The target is a radical SAM core domain-containing protein from Synergistaceae.

Target sequence: MVTVARVKVKSLLSPTKLGSDFVINPYIGCPHGCVYCYAAEIMRAHRGRAEPWGSYLDVKLPSAPFDLAKLFRKSILLSSMTDAYNPYEEHSLTTRGILRALLPAQPSISIITKSALVVRDIDILKEFPSACVTFSFSSLDDEFRKRAEPYASSPQKKLAAMAALQSAGIETNVMCAPLFPAITDCATIINAVKPLTSHITFDALKLRRGNAEKILSFVNSLHPELKELYEEIYLRRQKDFWEVLRLEIKRKCAQEGIRSSVFFGGRHASA

Starting minibinder: MSDRLSELERRRLAMVAMFKFREWLAGSGGGEPFTEEDIKEYASDIVPDDDPDQKEFAMEALRQLYEEFQ

A model of the two together, with the target as the first chain:
Amino acid sequence: MVTVARVKVKSLLSPTKLGSDFVINPYIGCPHGCVYCYAAEIMRAHRGRAEPWGSYLDVKLPSAPFDLAKLFRKSILLSSMTDAYNPYEEHSLTTRGILRALLPAQPSISIITKSALVVRDIDILKEFPSACVTFSFSSLDDEFRKRAEPYASSPQKKLAAMAALQSAGIETNVMCAPLFPAITDCATIINAVKPLTSHITFDALKLRRGNAEKILSFVNSLHPELKELYEEIYLRRQKDFWEVLRLEIKRKCAQEGIRSSVFFGGRHASA
Amino acid sequence: MSDRLSELERRRLAMVAMFKFREWLAGSGGGEPFTEEDIKEYASDIVPDDDPDQKEFAMEALRQLYEEFQ
């Protein structure tokens, strides 16, 4: 279990430029244990924390209730930097309480999550004028998920959650990210989600200064046969892989009647 | 600029920016500055076709995320 603390804040609500009017981050930290989020061993303290990102969770305790007049018919994002349905939420009911408190203002709700726990709150979500849940998938292989994202819901639980939300009239979307070269099976994901959504967003795994060694070691431990491919893509910066994959995704989605947004490849797929 | 992007385009760009920012958090742990040079680099990863309206929005989304993190 990650380290959990309570922190006092003035308000949960922040104006944002992230495609919604406001954002609410009920938590600080992300306890999903994702290998691509948990690469750093030791991090500089943020807000007095020395623990690595991914090893702690702060629960925000606001000093005042929401100003409902300010929120009337506005759009609200849950969440920009955390998963509002991380595993601690099952215990804390923090996000559920927030949703309940927002109802009188009748905002539109957008949720991004790796967790099927969101299904618990369908009873509240269906009472908003608009609610949308975006699920992220890096694979439909639960053995890969157990190693890459140990505390996220299984892919099958997320697909079942999408079906349950759809049955309740709640829109679902898919964020297929991060794409691990030759591990993420985009065609299988497209086939599985096409009855459940009309649009899929795709984004590629990018290696960064602080996570490259850990991610490459992780991939090599699971798929040593992919070592040369990953070196070609990330060390020798060969661009053809992503361009070919972009074209394959676009073609497959067109064949299946699903819209796609692909955020890699193209003329400025820079190294 | 952002006025030329549809609401759906802005939401999708913001979502990808959120995922890219989480890569920075995982790599640096938030212990080092997220500089304007970093923002330009990450925005180029988000908008590989160099669409100037999308790129400007992605940069602003990343600035917003860093401000929220602080």

Every structure and binding outcome here comes from computation, not from measurement.

## Step 1: Positions 13, 21 and 57

What does Leu13→Ala + Phe21→His + Phe57→His do to the binder? Predicted binding is much weaker, and the starting design remains the current lead. There, Leu13 rests against target Phe263 and Phe21 against target Met81, while Phe57 only grazes the target. The variant cannot be placed reliably, but smaller or more polar side chains plausibly suit those greasy partners less well.

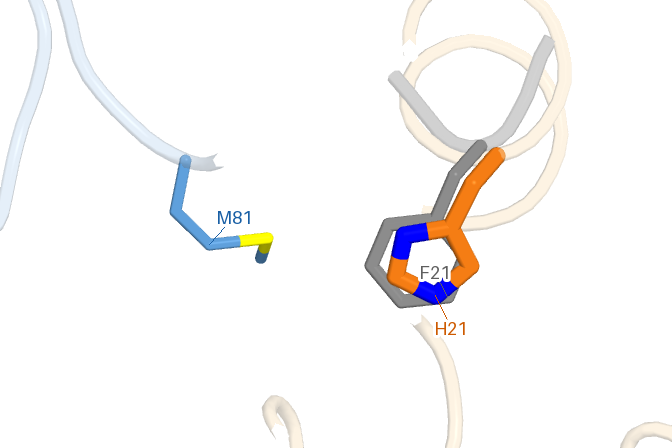
Phe21→His near target Met81, with the old side chain gray, the new one orange and target residues blue. These views use one predicted model apiece and draw its polar contacts as dashes; the discussion ignores those that don't recur across predictions.

## Step 2: Positions 14 and 64

How does Ala14→Ser + Gln64→Asp fare? Predicted binding is stronger, making this the current lead. Binder Ser14 keeps alanine's contact with target Leu18 and adds hydrogen bonds to the backbone of Leu18 and Gly19. Where Gln64 leaned on target Leu18, Asp64 hydrogen-bonds to target Thr16 and the Lys17 backbone. Short polar side chains seem to suit this loop, though either substitution could account for the gain.

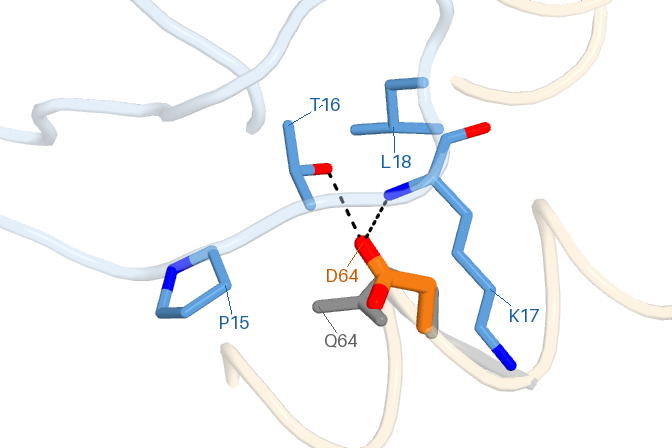
Gln64→Asp beside target Pro15, Thr16, Lys17 and Leu18.

## Step 3: Positions 23 and 70

What follows from Glu23→Asp + Gln70→Val? The pair is predicted to impair binding severely and is dropped. In the current lead, Glu23 forms a salt bridge with target Arg208, and Gln70's backbone hydrogen-bonds to target Arg47. Aspartate keeps the charge but may lack the reach, a guess given that no dependable complex emerges.

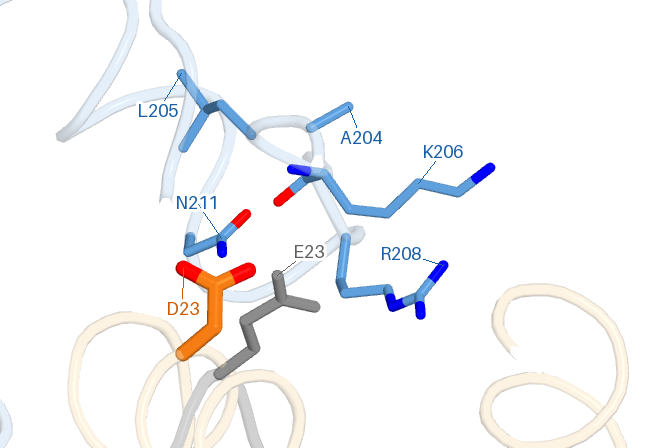
Glu23→Asp near target Lys206, Arg208 and Asn211.

## Step 4: Positions 31 and 60

And Gly31→Asp + Glu60→Gln? Predicted binding falls sharply, so the current lead stays. Its Gly31 and Glu60 merely brush target Arg44 and Lys17, respectively, and the variant's position is uncertain. Contacts do not explain this result, though the binder's loop may need glycine's flexibility.

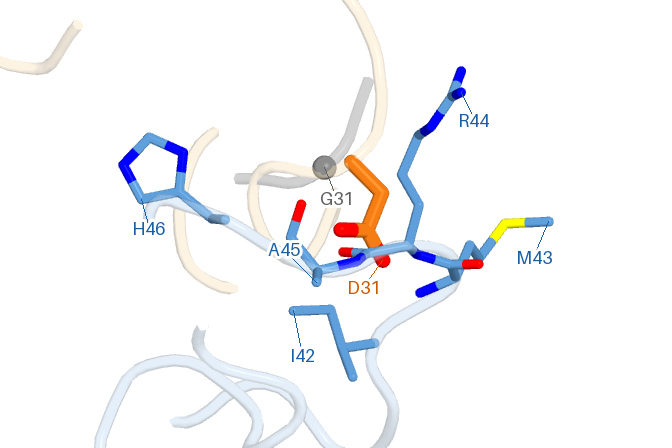
Gly31→Asp laid onto the earlier design's pose, near target Met43, Arg44 and His46.

## Step 5: Positions 31, 44 and 60

What happens with Gly31→Tyr + Ser44→Tyr + Glu60→Tyr? Predicted binding is far weaker, and none is kept. All three original residues sit at the fringe of the interface. Tyr31 now meets target Met43 and Arg44, Tyr60 meets target Lys17, and Tyr44 finds no steady partner. Meanwhile, binder Ser14 loses its hydrogen bond to target Gly19, and binder Leu65 leaves target Ser80. Bulk at the edges may disturb the fit elsewhere.

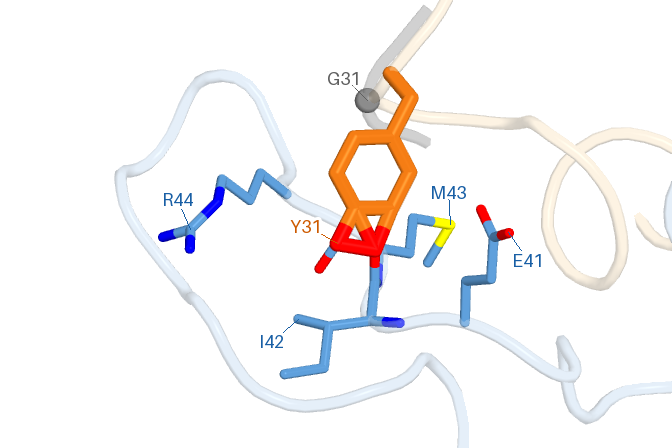
Gly31→Tyr beside target Ile42, Met43 and Arg44.

## Step 6: Positions 47, 64 and 68

Where does Val47→His + Asp64→Ser + Glu68→Phe leave the design? With much weaker predicted binding, so the current lead stands. The substitutions remove Asp64, which grips target Thr16 and Lys17, and Glu68, which hydrogen-bonds to target Ser14 and Asn25. Val47 only skims target His268. Without a trustworthy model of the variant, the loss cannot be assigned to any one change.

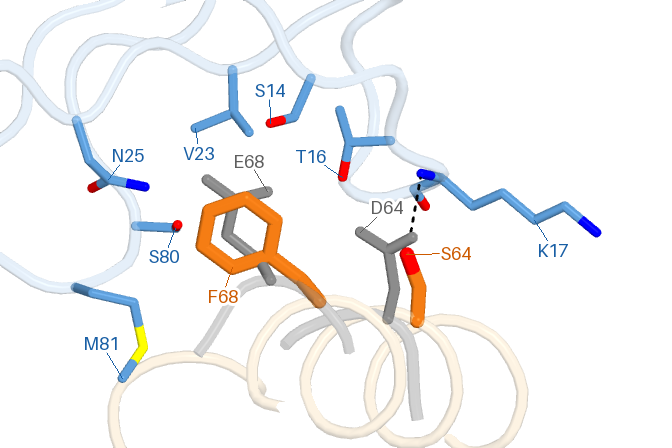
Glu68→Phe and Asp64→Ser near target Ser14, Thr16, Lys17 and Asn25.

## Step 7: Positions 8 and 23

How does Leu8→His + Glu23→Asp compare? It is predicted to impair binding heavily and is set aside. Binder position 8 is marginal with either side chain. Asp23, however, makes only glancing contact with target Arg208, losing glutamate's salt bridge. That supports the idea that length matters here, although Asp23 is never tested alone.

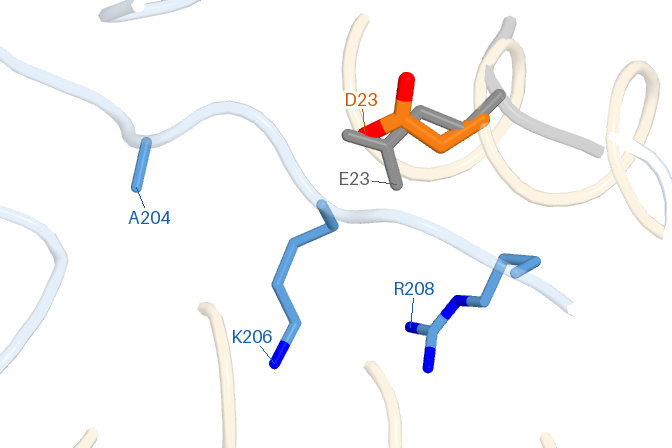
Glu23→Asp beside target Ala204, Lys206 and Arg208.

## Step 8: Positions 8, 23 and 69

What about Leu8→Gln + Glu23→Trp + Phe69→Asp? Predicted binding drops steeply, leaving the current lead in place. Leu8 has little contact to lose, but tryptophan cannot reproduce Glu23's salt bridge to target Arg208. Aspartate also puts a charge where Phe69 nestles among target His46, Trp53 and Met81. Either could be costly, though the variant has no reliable placement to inspect.

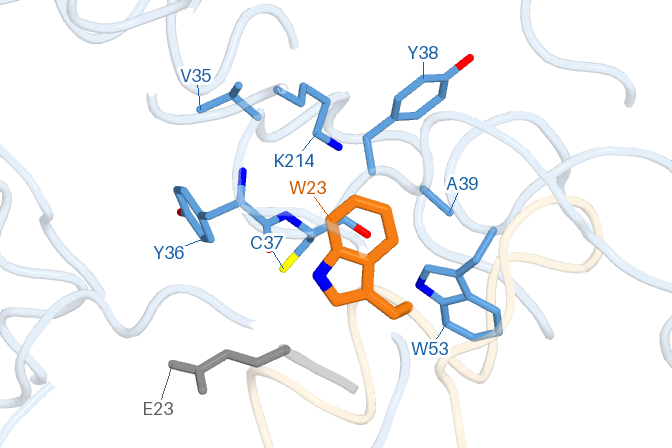
Glu23→Trp laid onto the earlier design's pose, near target Tyr36, Cys37, Tyr38 and Trp53.

## Step 9: Positions 20 and 65

What comes of Lys20→Arg + Leu65→Gly? Predicted binding is far weaker, and neither is retained. Arg20 keeps lysine's salt bridge to target Asp203 but loses the hydrogen bond to the target's Ala204 backbone. Gly65 gives up most of leucine's contact with target Leu18 and Ser80, and glycine tends to destabilize helices. The binder shifts on the target, perhaps for want of that support.

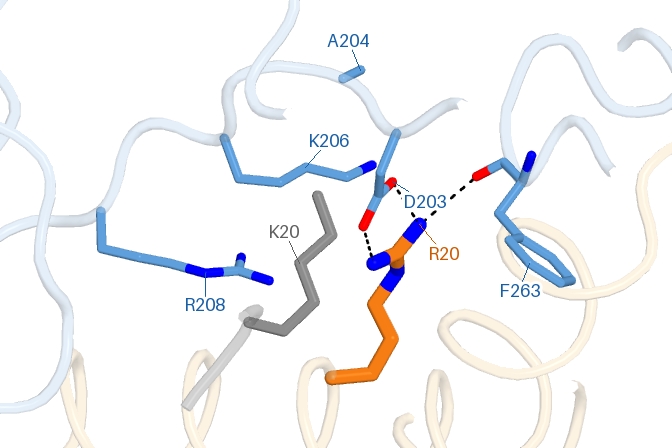
Lys20→Arg near target Asp203, Ala204 and Arg208.

## Step 10: Positions 65, 68 and 69

How does the binder take Leu65→Val + Glu68→Leu + Phe69→Met? The trio is predicted to impair binding greatly, so the current lead holds. Val65 still reaches target Leu18 but not Ser80. Leu68 trades hydrogen bonds for contact with target Val23. Met69 keeps target His46 and Met81 but loses Trp53. Thinner packing at binder positions 65 and 69 is one possible cause.

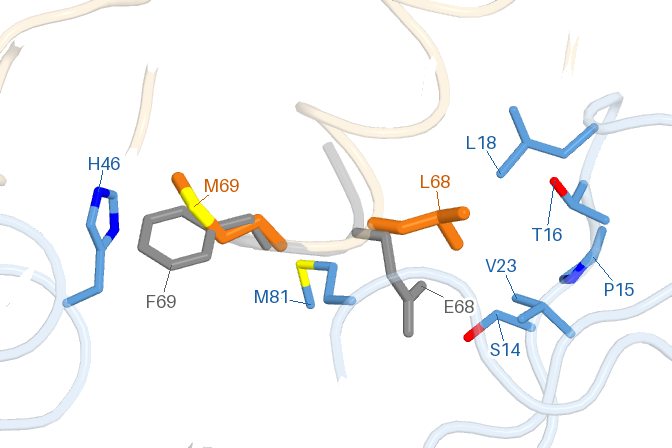
Glu68→Leu and Phe69→Met near target Val23, His46 and Met81.

## Step 11: Positions 12 and 29

What is the effect of Arg12→His + Gly29→Leu? Predicted binding is much weaker, and the pair is discarded. His12 preserves arginine's hydrogen bond to target His199 and adds contacts with target Thr201 and Phe263. Binder position 29 touches the target only lightly either way. These contacts do not explain the drop, though replacing another loop glycine might strain the binder.

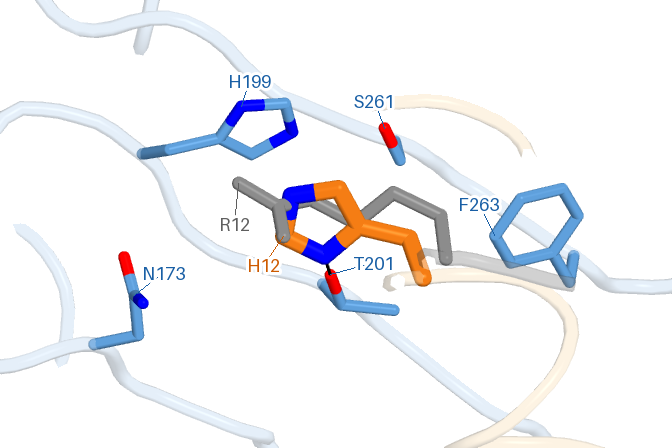
Arg12→His beside target His199, Thr201 and Phe263.

## Step 12: Positions 15, 22 and 68

How does Met15→Ala + Arg22→His + Glu68→Leu turn out? It is predicted to improve binding and becomes the current lead, with Ser14 and Asp64 carried along. Ala15 keeps methionine's contact with target Met175 but lets go of Thr134. Where Arg22 made only faint contacts, His22 sits against target Cys37 and hydrogen-bonds to the Ser80 backbone. Leu68 again swaps hydrogen bonds for contact with target Val23.

Smaller side chains may let the binder's first helix seat better, but no substitution is isolated. Since Leu68 also appeared in step 10, its effect has to be read alongside its companions.

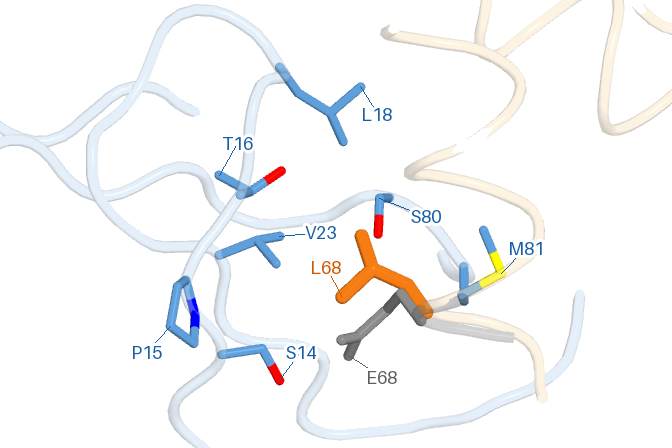
Glu68→Leu near target Ser14, Val23, Ser80 and Met81.

## Step 13: Positions 13 and 57

What does Leu13→Ile + Phe57→Met bring? Predicted binding is essentially unchanged, and the current lead is kept. Ile13 lies against target Phe263 as leucine did, and Met57 stays as peripheral as phenylalanine. Both positions appear to tolerate these hydrophobic replacements.

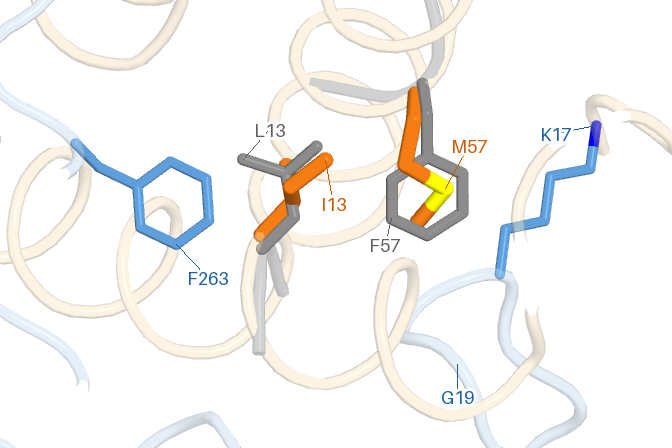
Leu13→Ile and Phe57→Met with target Lys17, Gly19 and Phe263.

## Step 14: Positions 14, 19 and 42

What results from Ser14→Thr + Phe19→Val + Tyr42→Asp? Predicted binding is weaker, so none is adopted. Thr14 preserves serine's hydrogen bond to the target's Leu18 backbone. Asp42 replaces tyrosine's contact with target Arg208 with salt bridges to Arg208 and Lys206. But where Phe19 spanned target Ser136, Met175, Ala177 and Pro178, Val19 reaches only Met175. The lost packing may outweigh the new charge pairing.

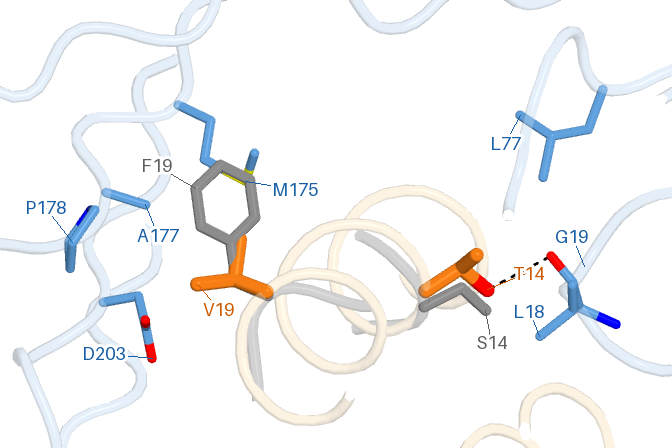
Phe19→Val and Ser14→Thr near target Leu18, Met175, Ala177 and Pro178.

## What this target wants

The best design comes from step 12 and carries Ala14→Ser + Met15→Ala + Arg22→His + Gln64→Asp + Glu68→Leu. Its interface is modelled confidently, and its predicted binding is stronger than the starting design's.

Final sequence: MSDRLSELERRRLSAVAMFKFHEWLAGSGGGEPFTEEDIKEYASDIVPDDDPDQKEFAMEALRDLYELFQ

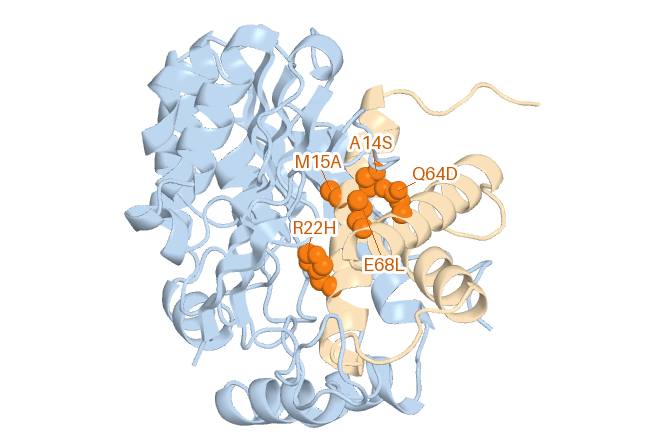
The whole final complex, with the target pale blue, the binder pale orange and the side chains that differ from the start as orange spheres.

Because substitutions came in groups, the advice for each position is an inference. On the binder's first helix, the predictions favor leucine or isoleucine at 13 against target Phe263, a large aromatic at 19 beside target Met175, and phenylalanine at 21 against target Met81. Small Ala15 and a hydrogen-bonding His22 fit alongside them. Lys20 and Glu23 supply the charge and reach to pair with target Asp203 and Arg208.

Along the target's loop from Thr16 to Gly19, the predictions favor short hydrogen-bonding side chains, the binder's Ser14 and Asp64. The binder's last helix does best with Leu65 against target Leu18 and Phe69 against target Trp53, and it accommodates Leu68 beside target Val23.

The predictions argue against shrinking binder residues 19, 23, 65 or 69, making its hydrophobic anchors polar, replacing its loop glycines 29 and 31, or loading the edges of the interface with bulky rings.